# A nanobody against the leucine-rich face of a DUF6883 domain

This site posed a problem of mixed chemistry. Leucines on the target's helices, strands and loops lay close to arginine and glutamate side chains, so a binder had to cover nonpolar surface while accommodating nearby charges. The target was a DUF6883 domain-containing protein from Entotheonella, and the binder was a 113-residue nanobody. All structures and binding effects described here came from computation rather than experiment.

Target sequence: MKLPEGEKAMIPEGKLRNYCLNESHPRGRNKARVFRRALGVTADNPQLLERLIRQSAVEGDAVVLRQDAYGIYYRVELEVEGLHQRERLRTLWIIRHDEEVPRLISAFIV

Starting nanobody: DVQLQASGGGSVQAGGSLRLSCVASQNIFDFLFMGWYRQVPGSQRERVALISSVKVDYAGSVEGRFTISRDNAKNSIYLQMNNLKPEDSAVYYCRAQYVGSYWGQGTQVTVSS

Backbone model:
Amino acid sequence: MKLPEGEKAMIPEGKLRNYCLNESHPRGRNKARVFRRALGVTADNPQLLERLIRQSAVEGDAVVLRQDAYGIYYRVELEVEGLHQRERLRTLWIIRHDEEVPRLISAFIV
Amino acid sequence: DVQLQASGGGSVQAGGSLRLSCVASQNIFDFLFMGWYRQVPGSQRERVALISSVKVDYAGSVEGRFTISRDNAKNSIYLQMNNLKPEDSAVYYCRAQYVGSYWGQGTQVTVSS
Repeated sequence: MKLPEGEKAMIPEGKLRNYCLNESHPRGRNKARVFRRALGVTADNPQLLERLIRQSAVEGDAVVLRQDAYGIYYRVELEVEGLHQRERLRTLWIIRHDEEVPRLISAFIV
Repeated sequence: DVQLQASGGGSVQAGGSLRLSCVASQNIFDFLFMGWYRQVPGSQRERVALISSVKVDYAGSVEGRFTISRDNAKNSIYLQMNNLKPEDSAVYYCRAQYVGSYWGQGTQVTVSS
């Protein structure tokens, strides 16, 4: 299935530069290093990752992971040819019960 | 939609040089990578060179002889091919990769003995 309202997806401010692509982040640095090695994407060109994430939200195959008091959680995967091999971009989303658009939780290469 | 225009092919004797150019219809920093590929009839396209924000990479058969470069002001990449050999004869294609692949029209390179 497709992510509901994926064309209106929201990426929280700073999510990409300060977390997903931050190679000094205590919890995210290994994922950020994989973005650089696999796709050539770093904090210096975050717009490239943003466009991939927005395309995943529209075109990727979504799976409901779970539902709790906060909302419905989705996993989306998109195939992307990287610098050396095909890669799989995974994006995780929440649609809060009182909202209608997906909010990005995380993005990484699987 | 992205358009790529490749040029600079031609005929040259072995040991000679050629410079290929590829002009993109948009800012080349908008791609994950760009590169040059070549194909002889009956074979699959093979990657010759790749350029991205973080690295340049070459096929082993051309390393030391070919140089890929880019010029963002002209939305262009180039392939400088020195010390050409008959086995370098092929149709050369430029590629830009983002989510999908965009390919230029081929330009023929012919290297005679």

Residues were numbered sequentially along each chain, not by an antibody scheme. Every mutation was in the binder, and each variant was built on and compared with the current lead, initially the starting nanobody.

## Contacts across the three CDRs

D30Y+L32W+Q97H+S101R made predicted binding drop sharply. Binder D30 had formed a salt bridge with target R51, and binder L32 had rested against target L39 and L52, while binder Q97 and S101 only grazed target E81. Tyrosine removed the charge and tryptophan may have crowded the leucines, but the variant had no reliable docked structure to test either idea.

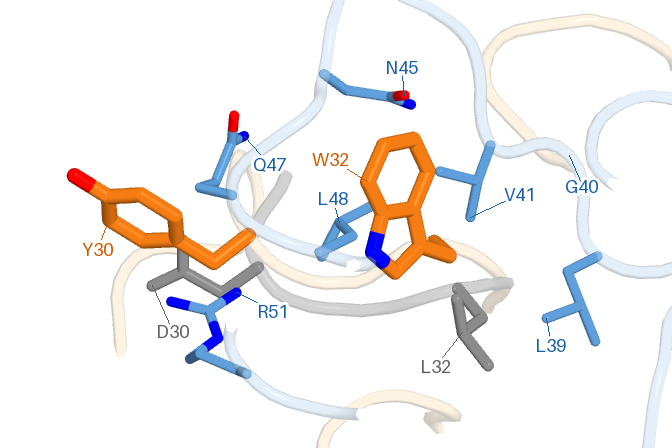
L32W and D30Y are overlaid on the earlier pose near target L39, L48 and R51, with old side chains gray, new ones orange and target residues blue. Only one of the repeated predictions is pictured each time, with dashes for its possible hydrogen bonds; only those that persist from model to model count as bonds in the text.

Swapping in D30A+K55N+R95G+Y98N left a much weaker predicted binder. The mutations removed the binder's salt bridges from D30 to target R51 and from R95 to target E81. They also replaced binder K55, which had hydrogen-bonded to target H84, and the Y98 ring that lay against target R51 and L52. The complex could not be modelled with confidence, and no single loss could be blamed.

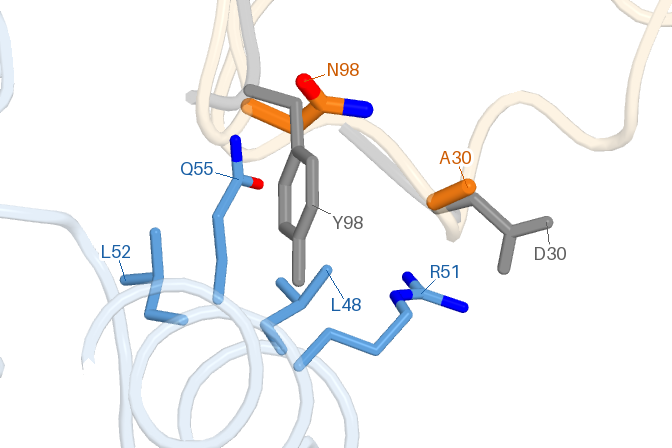
Y98N and D30A are overlaid on the earlier pose beside target L48, R51, L52 and Q55.

With L32Y+F33S, the current lead remained by far the better predicted binder. Binder F33 had covered target G82 and L83, which serine was probably too small to do, while tyrosine put a larger, partly polar group beside the target's helical leucines. No dependable binding mode emerged.

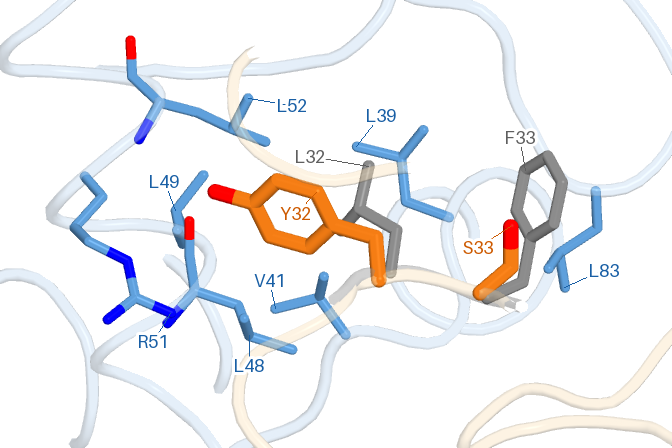
L32Y and F33S are overlaid on the earlier pose with target L39, L52 and L83.

F29D+L32T+L50K+V99F greatly diminished computed binding and left the docking uncertain. Three mutations put polar or charged groups at binder positions that had met target leucines: F29 lightly at L48, L32 at L39 and L52, and L50 at L83. The fourth enlarged binder V99, which had fitted against target Q55 and L78. A general loss of nonpolar fit was a plausible cause.

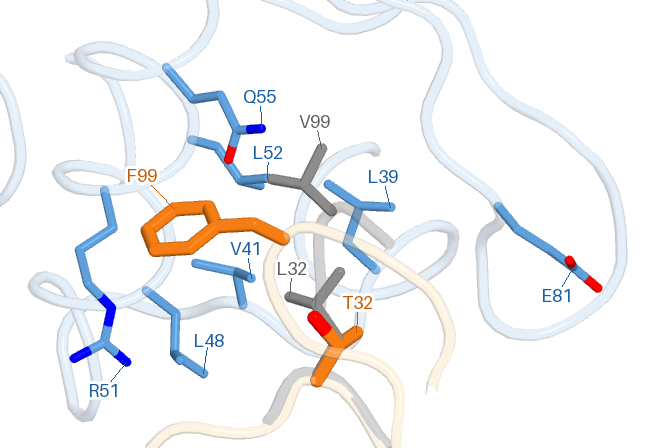
L32T and V99F are overlaid on the earlier pose near target L39, L52 and Q55.

## The CDR2 edge and its neighbors

For S53G+R95N, the predicted binding outlook was strongly negative. Binder S53 had hydrogen-bonded to target N45, and neutral asparagine could not replace the salt bridge from binder R95 to target E81. Lost charge pairing or a looser CDR2 might have been responsible, but no trustworthy structure was obtained.

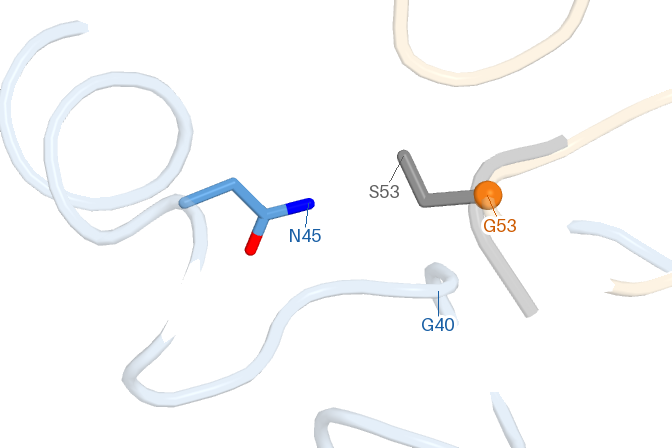
S53G is overlaid on the earlier pose next to target G40 and N45.

With S52N, the target was expected to be held far more weakly. Binder S52 had only brushed target L83, so its contacts did not explain why the variant lacked a credible pose. The position may have had little room for a larger side chain.

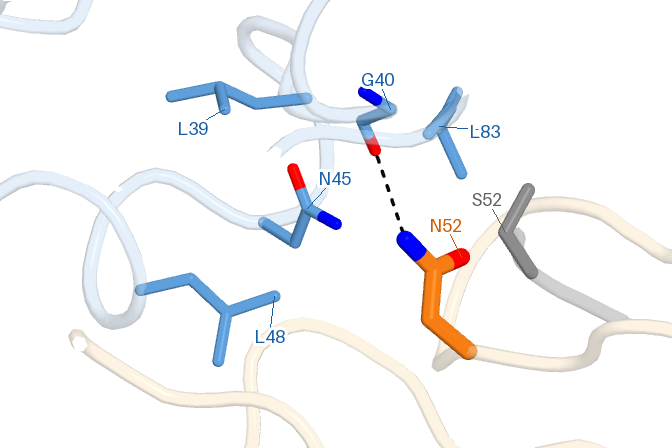
S52N is shown with target L39, G40, N45 and L83.

## The helical leucines

Y98F+G100R raised predicted binding and became the current lead. Binder F98 kept its ring against target R51 and L52 but gave up the tyrosine's hydrogen bonds to target R51 and to the backbone of target L48 and L52. The salt bridge from binder D30 to target R51 also disappeared, and binder R100, like the glycine before it, made no lasting contact. Those polar interactions therefore appeared dispensable, although the contacts did not explain the gain or show which mutation supplied it.

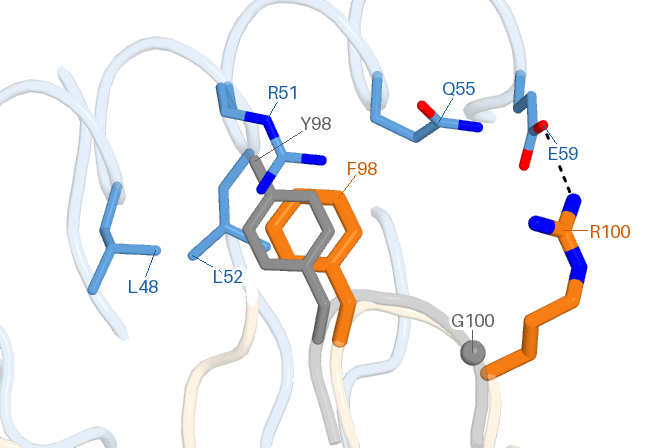
Y98F and G100R are shown with target R51, L52, Q55 and E59.

Introducing L32Y+L50G gave a far poorer predicted binder with no well-defined placement. Glycine removed the binder L50 side chain that had met target L83, and tyrosine altered the fit against target L39 and L52. Both nonpolar patches were thus probably disturbed.

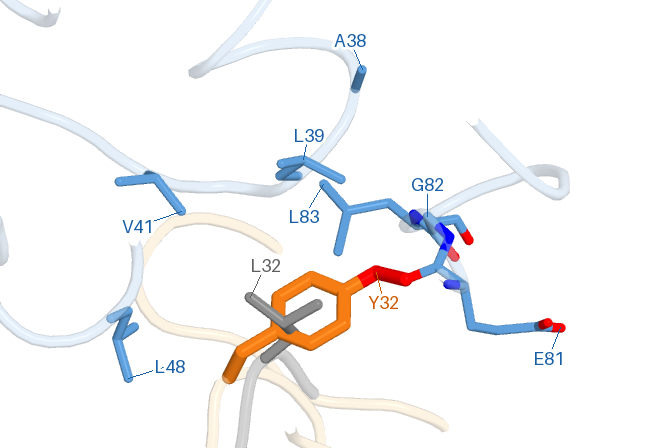
L32Y is shown among target L39, V41, L48 and L83.

The current lead also far outperformed L32Y+R100L in computed binding, and this variant could not be placed reliably either. Because binder R100 had no persistent target contact, suspicion fell mainly on replacing the compact binder L32 beside target L39 and L52. An indirect contribution from the arginine could not be excluded.

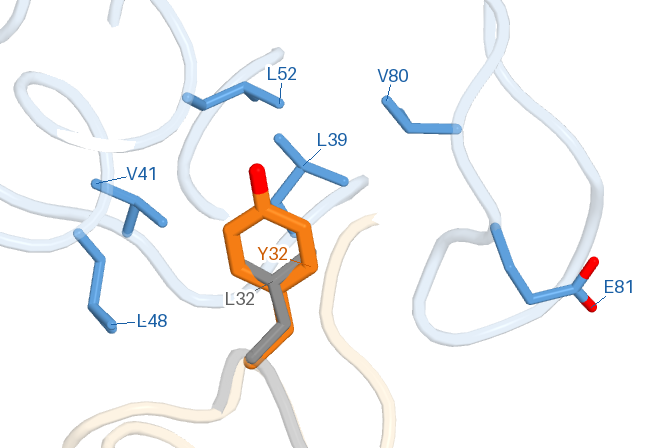
L32Y is shown near target L39, L48, L52 and V80.

## The target's E81–H84 segment

F33Y enhanced predicted binding and was carried forward. The binder's ring still lay on target G82 and L83, and the new hydroxyl hydrogen-bonded to the backbone of target G82. Tyrosine seemed to suit this loop because it covered nonpolar surface while also engaging an exposed peptide group.

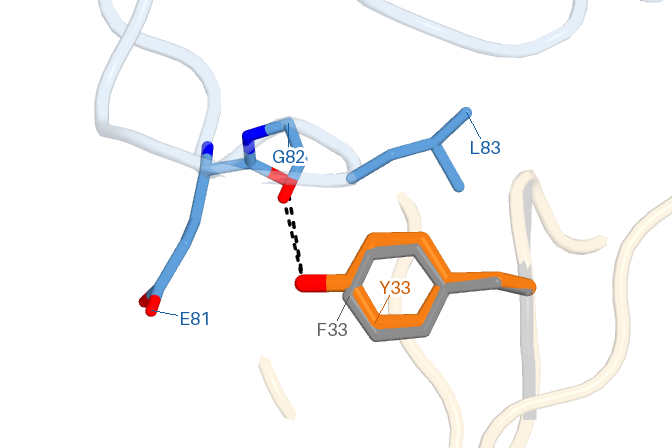
F33Y is shown against target E81, G82 and L83.

The computed outlook for Y33D was very unfavorable. Binder D33 still touched target L83 but lost both the packing and the hydrogen bond at target G82, and binder L32 lost contact with target L39. New hydrogen bonds from binder S53 and Q97 to the target backbone at G40 and E81, respectively, did not compensate. Removing the ring and placing a carboxylate near target E81 probably both contributed.

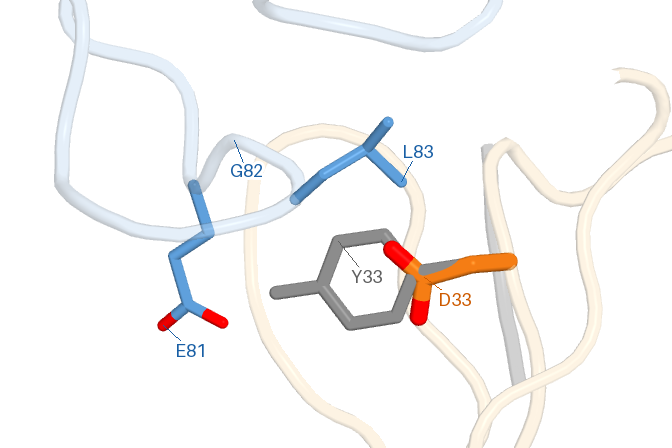
Y33D is shown beside target E81, G82 and L83.

With F29L+Y33F+K55G+V56T, the modelled hold on the target weakened. Binder F33 kept its packing but lost the hydrogen bond to target G82, and binder G55 lost the one to target H84, although binder S53 gained one to the backbone of target G40. Binder position 29 stayed marginal and position 56 stayed out of contact. The decline agreed with the earlier benefit of the tyrosine hydroxyl, though K55G may have shared responsibility.

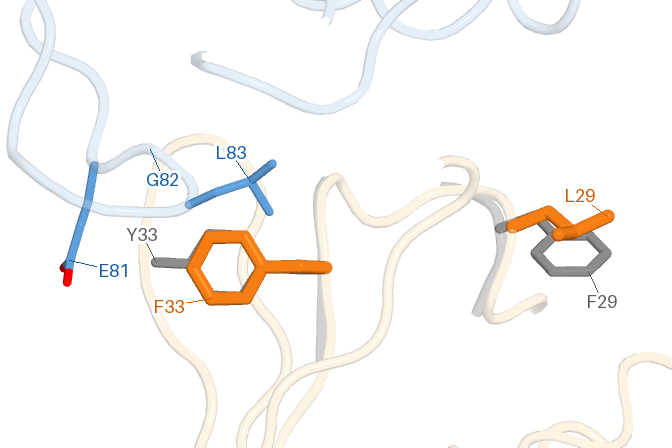
Y33F and F29L are shown, with target E81, G82 and L83 drawn.

## The R51–L52 face of the target

F98V sent predicted binding down steeply. Binder V98 still met target R51 but no longer reached target L52. This single mutation suggested that hydrophobicity alone was insufficient and that the side chain needed the breadth to span both residues.

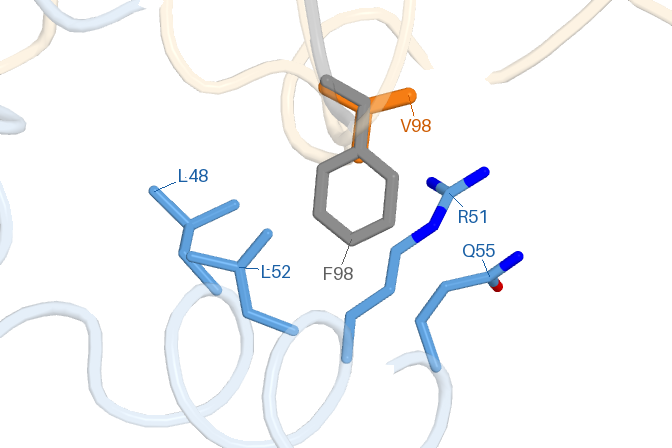
F98V is shown with target L48, R51, L52 and Q55.

Substituting Y33I+F98L produced a much weaker predicted binder without a convincing pose. The binder lost the ring over target G82 and L83, together with its hydroxyl, and the ring over target R51 and L52. Branched aliphatic groups apparently could not replace both flat surfaces, but the separate costs were unresolved.

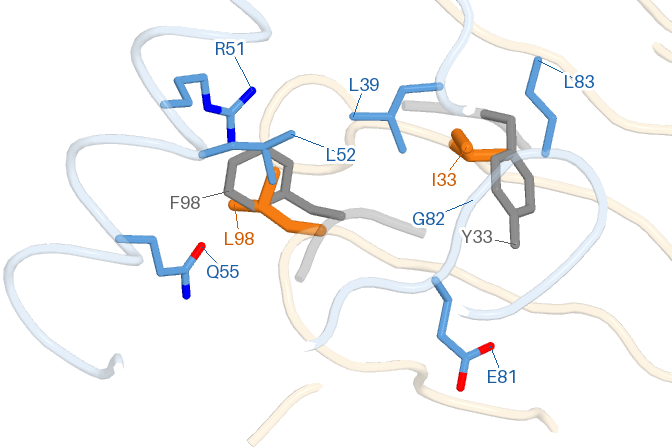
F98L and Y33I are shown with target R51, L52, G82 and L83.

## The rim of the interface

F29S+D57L roughly matched the current lead in predicted binding and was not retained. Binder S29 skimmed target L48 as the phenylalanine had. Binder L57 packed against target H84 where the aspartate had made no stable contact, and binder S53 gained a hydrogen bond to the backbone of target G40. These peripheral additions brought no evident net benefit.

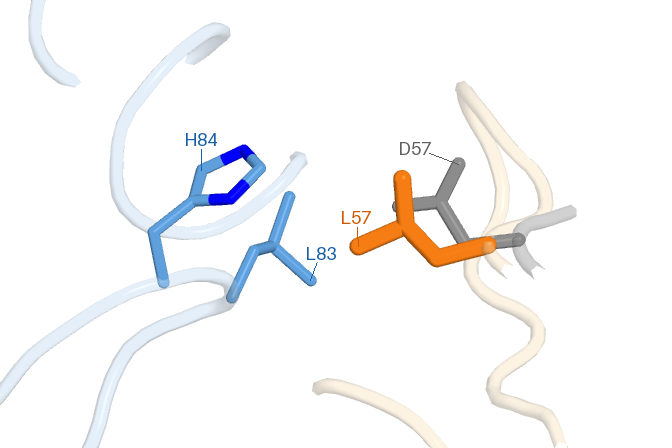
D57L is shown next to target L83 and H84.

S53A+D57L+Q97G+S101A strengthened computed binding and became the current lead. Binder A53 gave up the hydrogen bond to target N45, and binder L57 and G97 only grazed target H84 and E81, respectively.

The gains centered on target E81. Binder A101 packed against it, binder F98 formed a backbone-to-backbone hydrogen bond with it, and binder Y33 packed on it and moved its hydrogen bond there from target G82. Smaller side chains at binder positions 97 and 101 may have let CDR3 settle closer, but no mutation was isolated.

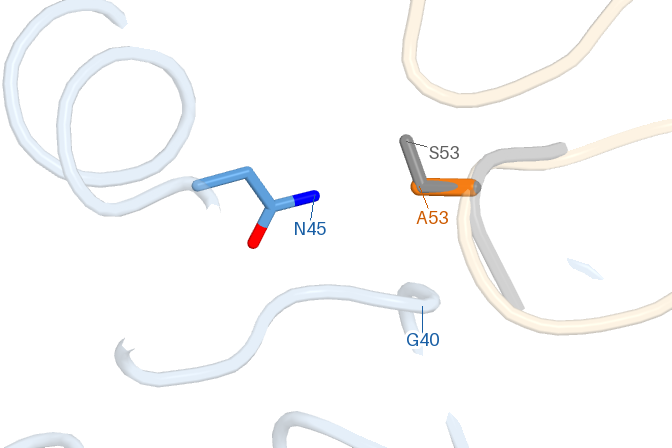
S53A is shown beside target G40 and N45.

## What the site favored

The best design overall carried F33Y+S53A+D57L+Q97G+Y98F+G100R+S101A. Its interface was modelled with confidence, and its predicted binding was far better than that of the starting nanobody.

Final nanobody: DVQLQASGGGSVQAGGSLRLSCVASQNIFDFLYMGWYRQVPGSQRERVALISAVKVLYAGSVEGRFTISRDNAKNSIYLQMNNLKPEDSAVYYCRAGFVRAYWGQGTQVTVSS

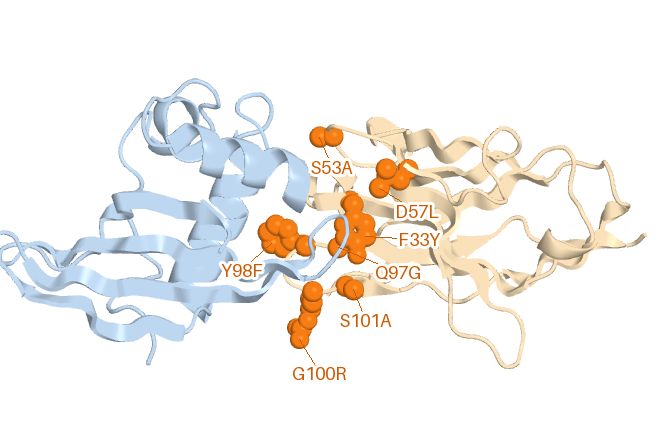
The whole final complex is shown with the target pale blue, the binder pale orange and side chains that differ from the start as orange spheres.

The predictions favored two aromatic anchors on the binder: phenylalanine at position 98 across target R51 and L52, and tyrosine at position 33 over target E81, G82 and L83, with its hydroxyl engaged. Binder L32, L50 and V99 supplied aliphatic packing around them, and binder R95 paired with target E81. Variants that replaced any of these four fared much worse, although always alongside other mutations.

At the target's loop, the favored design kept hydrogen bonds from binder R47 to the L83 backbone and from binder K55 to H84, and it had small residues at binder positions 97 and 101 beside target E81. The salt bridge to target R51 and the hydrogen bond to target N45 appeared expendable. The predictions argued against shrinking either aromatic anchor, placing an acid at binder position 33, enlarging binder S52 to asparagine, or putting bulky or polar groups at binder position 32.